Designing a nanobody against Nematocida MAD1

An arginine sat on a strand of the target, the spindle assembly checkpoint component MAD1 from Nematocida, with a glutamate on either side of it in the fold. A helix and a partly aromatic loop bordered this charged patch. All structures and outcomes described here came from a computational model and remain unverified predictions.

Target sequence: MDRREIDELNKKMSSTIDLVGNIFGYEVKLIGNNRLAIRSLYAFDEDDVFIITVTKNGMQLDMNDYLKKFEKERKLYLDGAKSLGAFLSAVTLSLFEKNTFQ

Starting nanobody: QVQLQESGGGLVQAGGSLRLSCAGSGRTYGVAKMAWFRQAPGKEREFVSSIRRLNGLTVYRDSVKGRFTIARDNAANAVYLQMNSLKPEDTAVYYCAAQRVLDWDYYWGQGTQVTVSS

The predicted pose of the binder on its target:
Amino acid sequence: MDRREIDELNKKMSSTIDLVGNIFGYEVKLIGNNRLAIRSLYAFDEDDVFIITVTKNGMQLDMNDYLKKFEKERKLYLDGAKSLGAFLSAVTLSLFEKNTFQ
Amino acid sequence: QVQLQESGGGLVQAGGSLRLSCAGSGRTYGVAKMAWFRQAPGKEREFVSSIRRLNGLTVYRDSVKGRFTIARDNAANAVYLQMNSLKPEDTAVYYCAAQRVLDWDYYWGQGTQVTVSS
């Protein structure tokens, strides 16, 4: 690919990722070793991140200090329903309510 | 790389108002949010306010809520900070910053001095 094609691809990729993040309420950062940092747009602190490790067997949330704060949501949606998507949605609603109704 | 230029700083009496501007140039695509930080002499740089490019979500440091308003002009790649009811403790160099999609490090402007006298 020439330089113009690379620049256009990067612009399209950046735009798509930004749109997806704004639609679903999370932004992402790639970390080495098959890991992602994800952060709610409603997070109170820039260090309030979840870490996801991706393997050939699937995706897992790493237990970190931030994830420990969401025990109720973990029990209902990760342990019970086994749904990362439901968990992340519940976190978004919890944070949105705190930002809006405080 | 994105390049940021602040303007609008100056000297103002306590209770007064000031409007800071920040113009972005260079590689401006993929900027997810723009922010204002400030640094007083001998202190660490601290977050003041941010605004996201696409949905306009704003965040404010508690000590400036109700007094400062951040606004954006996406077409101009610009962000503004309206500062009202200024206090001497708001005295600082104010920095514009941009954070790109996937890259959470900030790209910084040169800063503009705001001095609030009693």
């Amino acid at each position: 690919m020439d330089r113009r094609e690379i620049d256009e691809l990067n612009k399209k990729m950046s735009s798509t990722i930004d749109l997806v993040g704004n639609i679903f309420g999370y932004e992402v950062k790639l970390i080495g070793n098959n890991r992602l940092a994800i952060r709610s747009l409603y997070a109170f602190d820039e260090d309030d991140v979840f870490i996801i490790t991706v393997t050939k067997n699937g995706m897992q949330l790493d237990m970190n200090d931030y994830l420990k704060k969401f025990e109720k949501e973990r029990k209902l949606y990760l342990d019970g329903a086994k749904s990362l998507g439901a968990f992340l949605s519940a976190v978004t609603l919890s944070l949105f309510e705190k930002n809006t109704f405080q | 790389q994105v390049q940021l230029q602040e303007s609008g700083g100056g000297l103002v009496q306590a209770g007064g108002s000031l409007r800071l501007s920040c113009a972005g140039s260079g590689r401006t695509y993929g900027v997810a949010k723009m922010a204002w930080f400030r640094q007083a002499p001998g202190k660490e740089r601290e977050f003041v306010s941010s605004i996201r490019r696409l949905n306009g979500l704003t965040v404010y440091r508690d000590s400036v809520k109700g007094r400062f308003t951040i606004a954006r002009d996406n077409a101009a790649n610009a962000v503004y900070l309206q500062m009202n009811s200024l206090k001497p403790e708001d005295t600082a160099v104010y920095y514009c910053a941009a954070q790109r999609v996937l890259d959470w490090d900030y790209y910084w402007g040169q800063g503009t001095q705001v001095t609030v006298s009693s």

Residues are numbered sequentially along each chain, without an antibody numbering scheme. The arginine was the target's R39, and the glutamates were E27 and E46. Every round edited the nanobody and was judged against the best design so far, initially the starting one.

In round 1, Y106I in CDR3 was predicted to destabilize the complex severely. The tyrosine had lain against the target's E46 and hydrogen-bonded to it. The variant could not be placed reliably, but isoleucine has neither a ring nor a side-chain donor, which probably mattered.

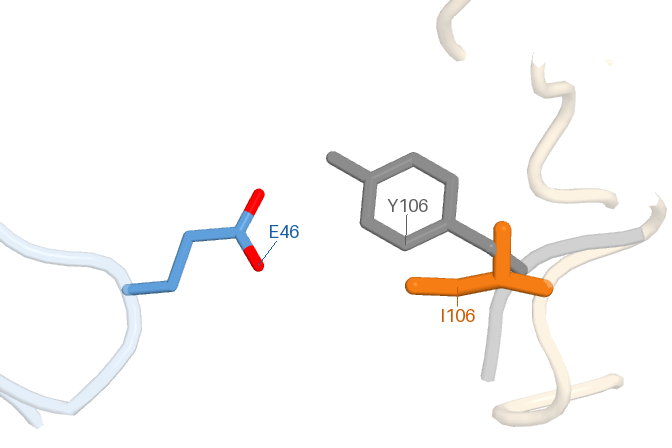
Y106I overlaid on the earlier pose near target E46, with the old side chain gray, the new one orange and target residues blue. Each close-up shows one of several predicted models, with close polar atoms joined by dashes; only those that persist from model to model count as bonds in the text.

With R52S in CDR2, round 2 was predicted to bind far more weakly. The arginine had paired with the target's E27 and rested on L41, though close to the like-charged R39. No dependable pose emerged, and serine may have been too short to cover L41.

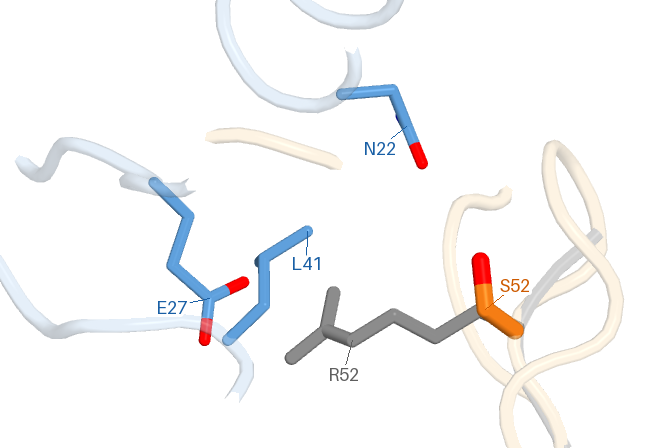
R52S overlaid on the earlier pose, with target N22, E27 and L41.

Round 3 tried L54F in CDR2, and predicted binding was much weaker. Leucine had fitted against D18, L19 and N22 on the target's helix. The model could not settle on a complex, perhaps because a rigid ring was too bulky there.

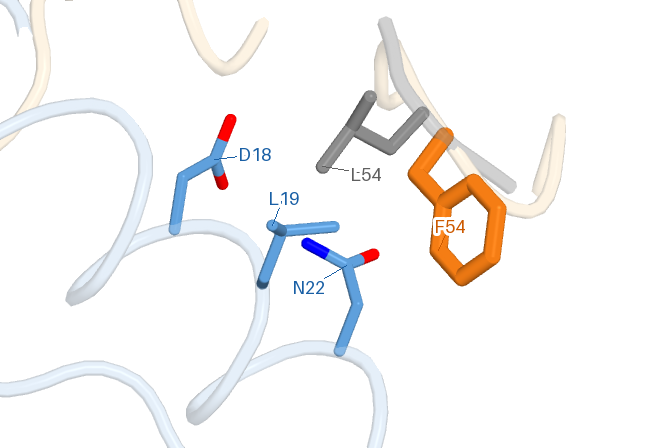
L54F overlaid on the earlier pose, with target D18, L19 and N22.

The CDR1 edits of round 4, R27H and A32Y, were predicted to destabilize the complex greatly. The original residues had only grazed the target's D7 and D18, respectively, so their contacts did not explain why the pose became uncertain.

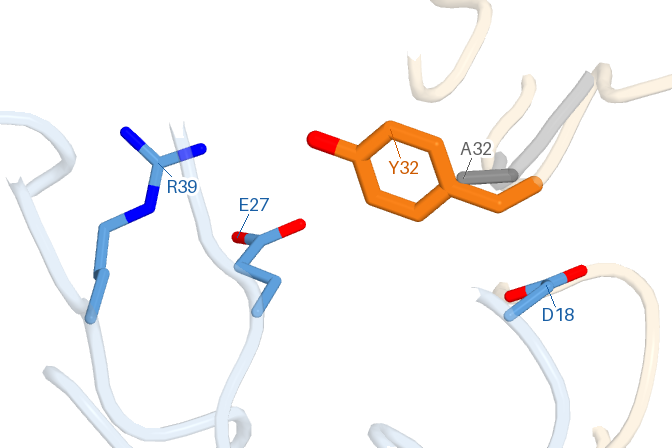
A32Y overlaid on the earlier pose, with target D18, E27 and R39.

Round 5 combined R52I, Q99K and V101R and was predicted to bind far more weakly, with no trustworthy pose. The salt bridge to the target's E27 was given up, and a long charged chain replaced the valine against D18. Lysine also put positive charge where glutamine had brushed the target's R39 and E46. Any of these could have been responsible.

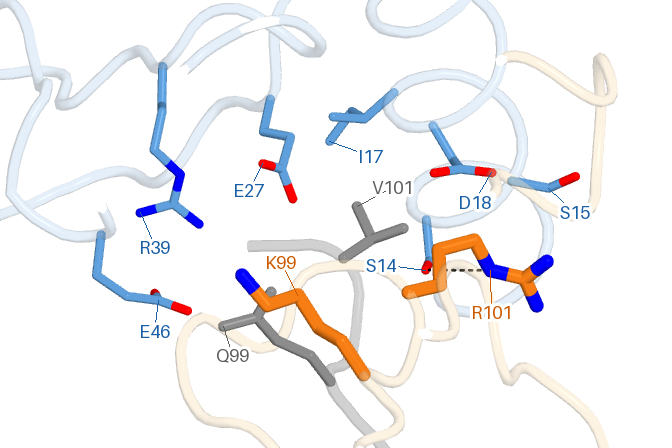
V101R and Q99K, with target S14, I17, D18, R39 and E46.

In round 6, L54V, W104L and Y106F together were predicted to destabilize the complex sharply. The nanobody's W104 had covered the target's strands at E27, V28, K29, A37, I38, R39 and V49, a surface leucine could hardly span. Yet valine also shortened the helix contact, and phenylalanine lacked the hydroxyl for E46. The unresolved pose could not separate these effects.

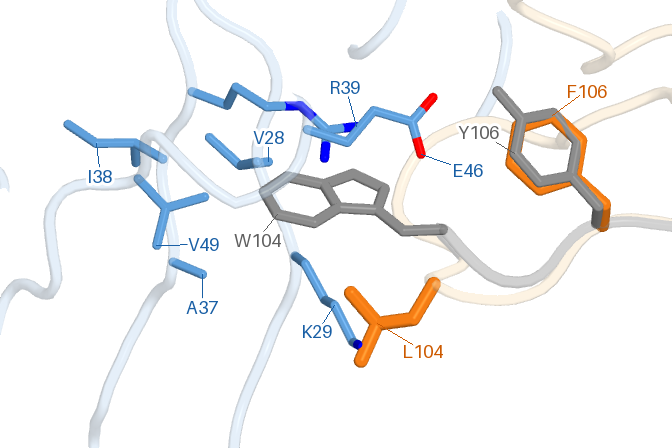
W104L and Y106F overlaid on the earlier pose, with target V28, K29, A37, R39 and E46.

Much weaker binding was predicted for Y29F, R52Y and L102V in round 7. The old residues had met the target at K11, at E27 and L41, and at I17 and V28, respectively. The variant's position was uncertain, and crowding by the new tyrosine or valine's shorter reach were both possible causes.

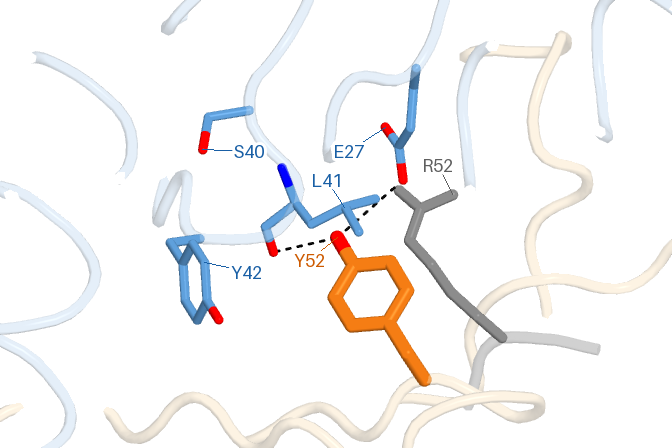
R52Y, with target E27, S40, L41 and Y42.

Round 8 brought Y29N, N55S and L57I, which were predicted to stabilize the complex. Serine kept a hydrogen bond to the target's N22 and added a backbone hydrogen bond and close packing there. Isoleucine still lay on L41 and Y42, while the new asparagine only skimmed K11. Elsewhere, the nanobody's F47 and V59 gained contact with the target's F44, and T58 formed a backbone hydrogen bond to the target's N99. This suggested a closer fit along CDR2, though no single edit could be credited. All three were carried forward.

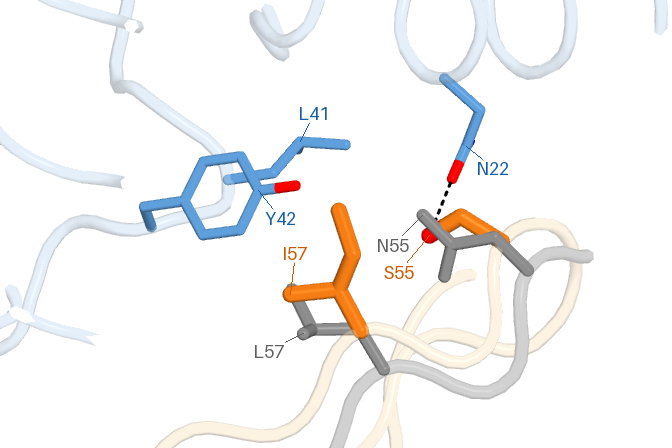
N55S and L57I, with target N22, L41 and Y42.

In round 9, L102M in CDR3 gave a design predicted to bind more tightly. Methionine retained leucine's contacts with the target's I17 and V28 and also reached L30. Its longer, flexible chain probably filled this hydrophobic patch between helix and strand better. The edit was kept.

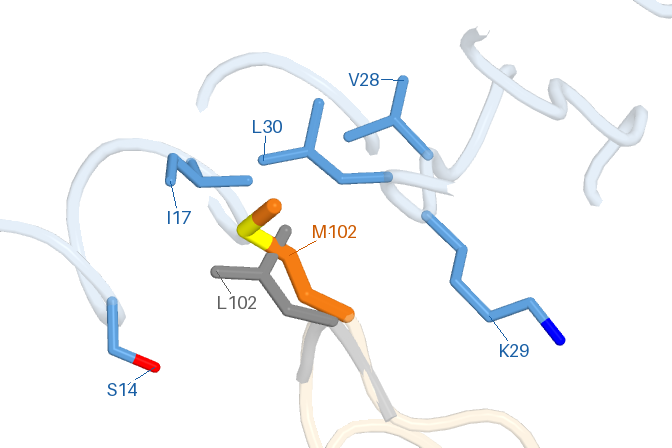
L102M, with target I17, V28 and L30.

K33R, T58A and Q99E, in round 10, were predicted to destabilize the complex heavily. The nanobody's K33 had paired with the target's E46, its Q99 by now hydrogen-bonded to R39 and E46, and its T58 backbone bonded to the target's N99. No credible pose was found. Glutamate might have repelled E46, or the larger arginine crowded R39.

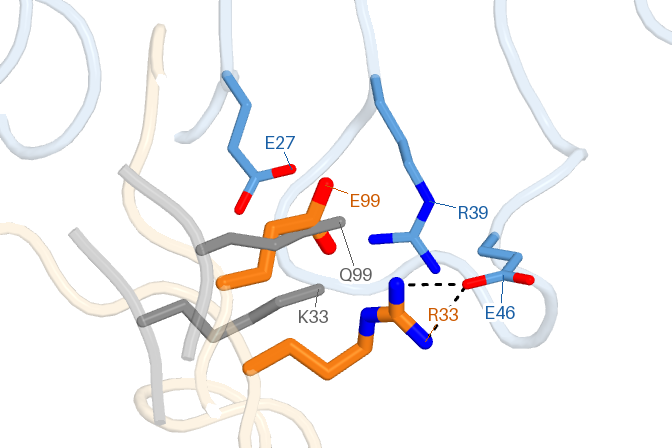
Q99E and K33R, with target E27, R39 and E46.

Round 11, with R53K, S55Y and I57L, was predicted to bind far more weakly and lacked a clear pose. Arginine had formed a salt bridge with the target's D18, and isoleucine had covered L41 and Y42. Leucine had occupied that spot before, so a tyrosine in serine's snug place against N22 seemed more suspect, as did the shorter lysine.

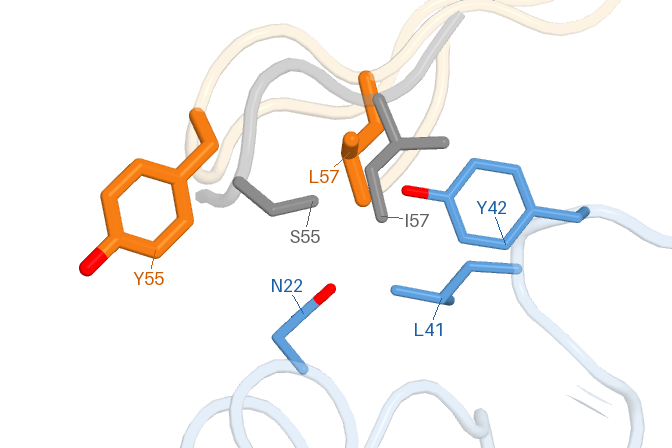
I57L and S55Y, with target N22, L41 and Y42.

For A32N in round 12, predicted binding was weaker. Alanine had lightly touched the target's D18, and asparagine added only a glancing contact with E27. Confining a polar group without a hydrogen-bond partner may have been the cost.

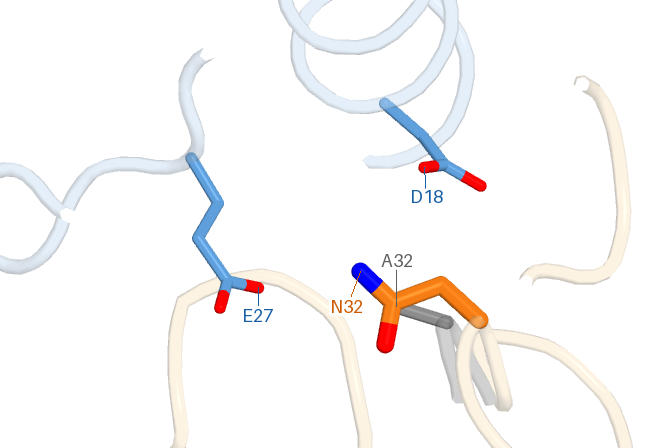
A32N, with target D18 and E27.

In round 13, V101F was predicted to destabilize the complex drastically. Valine had been nestled against S14, I17 and D18 on the target's helix. The variant had no reliable placement, suggesting too little room for a ring.

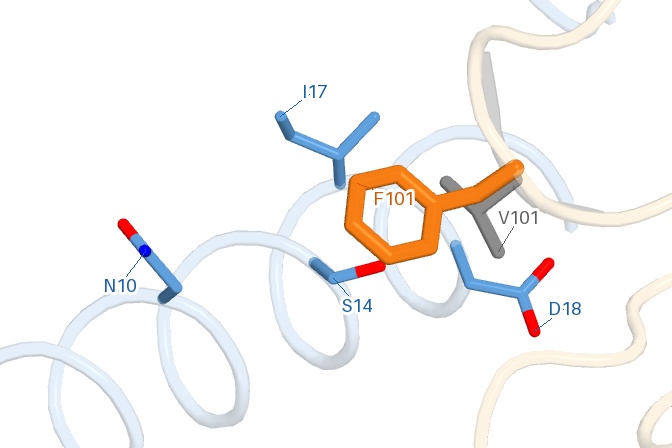
V101F overlaid on the earlier pose, with target N10, S14, I17 and D18.

Round 14 paired R53K with Y106H and was predicted to bind much more weakly. Both new side chains were shorter and might have fallen short of the target's D18 and E46, respectively, but the pose was too uncertain to tell.

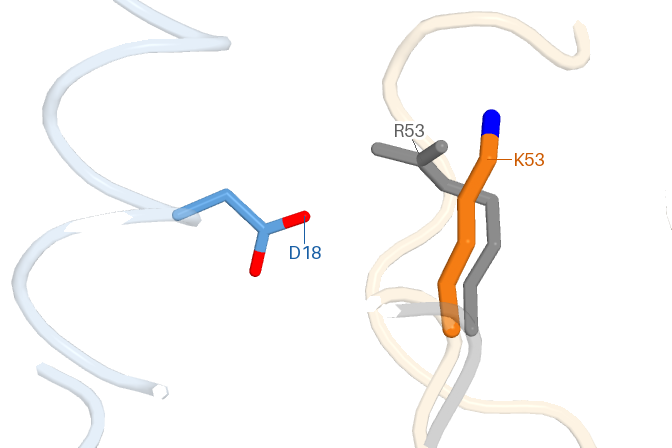
R53K overlaid on the earlier pose, with target D18.

R52H, L54Q and Y106R were predicted to destabilize the complex in round 15. Histidine stayed on the target's L41 without the E27 salt bridge, and glutamine held L19 and N22 but left D18. The new arginine paired with E46, at the price of sitting near R39. The nanobody's K33 and Q99 switched from E46 to E27, and its M102 lost L30. The new charge pairs apparently did not offset the lost packing and added repulsion.

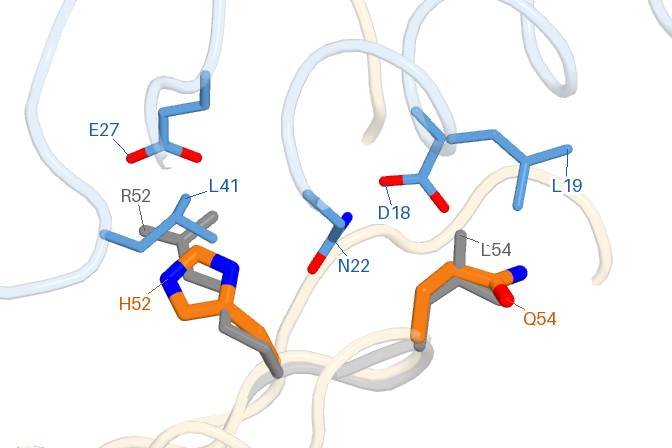
L54Q and R52H, with target D18, L19, N22, E27 and L41.

Round 16 tested S55R and Y106R, and far weaker binding was predicted. The edits replaced the serine bonded to the target's N22 and the ring on E46, and no convincing pose remained. Y106R had allowed a pose in round 15, which hinted that bulk at position 55 was the larger problem.

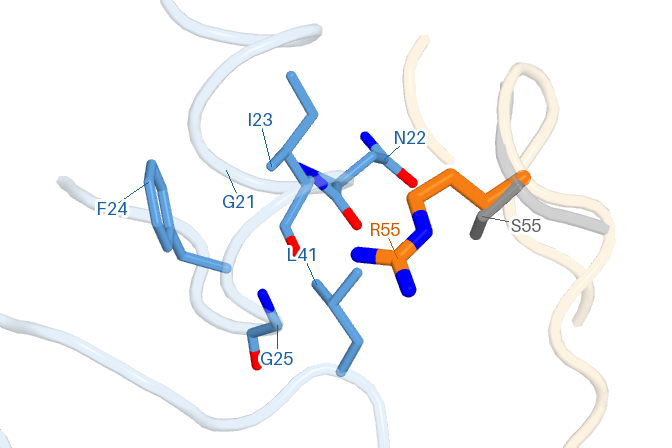
S55R overlaid on the earlier pose, with target G21, N22, F24 and L41.

With R52M and Y106W, round 17 was predicted to bind more tightly. Methionine kept the contact with the target's L41, giving up the E27 salt bridge but also the like charge beside R39. The nanobody's K33 moved from E46 to E27, and its Q99 let go of E46. Tryptophan, whose ring nitrogen is a donor, preserved both the packing and the hydrogen bond at E46. Less repulsion and a broader ring may each have helped, and both edits were kept.

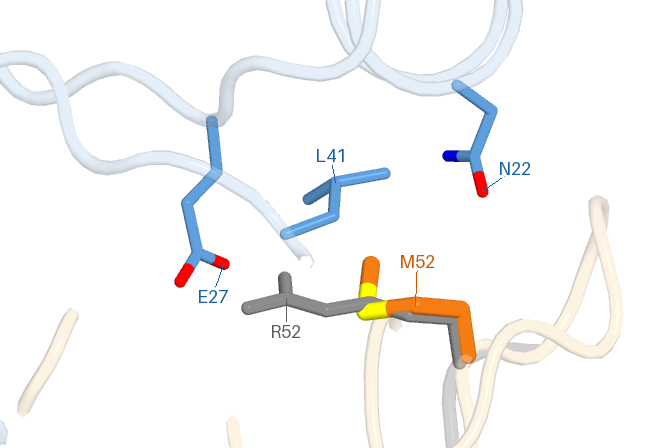
R52M, with target N22, E27 and L41.

In round 18, K33N, Q99N and W106Y were predicted to destabilize the complex profoundly, leaving its geometry undetermined. Tyrosine had served against the target's E46 before, so the likelier losses were lysine's salt bridge to E27 and glutamine's hydrogen bond to R39.

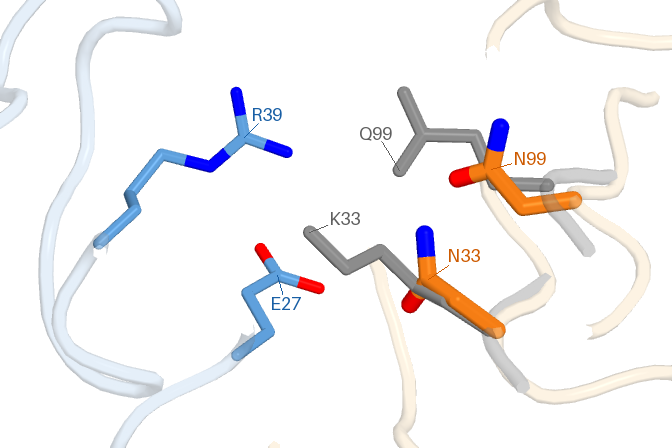
K33N and Q99N overlaid on the earlier pose, with target E27 and R39.

V59F in CDR2, round 19, was predicted to bind far more weakly. Valine had tucked against the target's Y42 and F44. The model found no firm arrangement for the variant, perhaps because another ring overfilled the space.

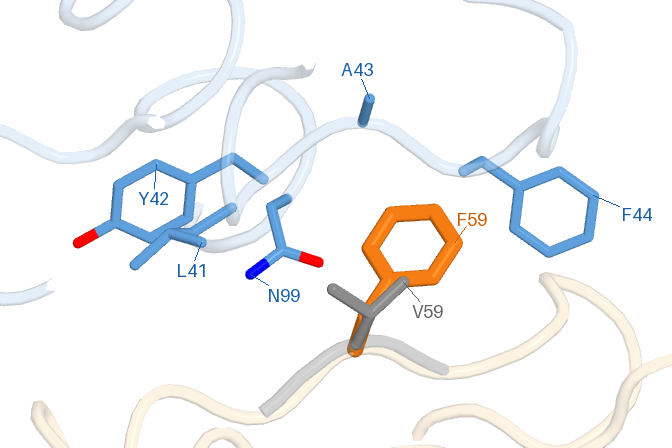
V59F overlaid on the earlier pose, with target L41, Y42, F44 and N99.

The best design overall came from round 17 and carried Y29N, R52M, N55S, L57I, L102M and Y106W. It was predicted to bind much more tightly than the start, with moderate confidence in the modelled interface.

Final nanobody: QVQLQESGGGLVQAGGSLRLSCAGSGRTNGVAKMAWFRQAPGKEREFVSSIMRLSGITVYRDSVKGRFTIARDNAANAVYLQMNSLKPEDTAVYYCAAQRVMDWDWYWGQGTQVTVSS

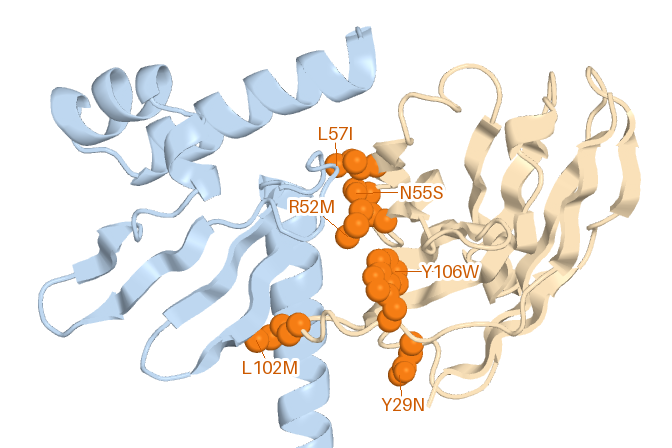
The whole final complex, with the target pale blue, the nanobody pale orange and side chains that differ from the start as orange spheres.

For this target, the predictions favor a broad ring on the strands, supplied by the nanobody's W104, and a flexible hydrophobic chain at 102 reaching the target's I17, V28 and L30. Around the target's R39, they favor lysine at nanobody position 33 for E27, glutamine at 99 for R39 itself, methionine at 52 for L41, and a large aromatic donor at 106 for E46. Along the helix, the nanobody's L54, S55 and V101 fit closely, while its F47, I57, V59 and R61 cover the target's loop from L41 to F44. Several of these preferences rest on combined edits and are less certain. The predictions argue against bulky rings at 54, 59 and 101, large residues at 55, enlarging A32, and placing serine at 52 or isoleucine at 106.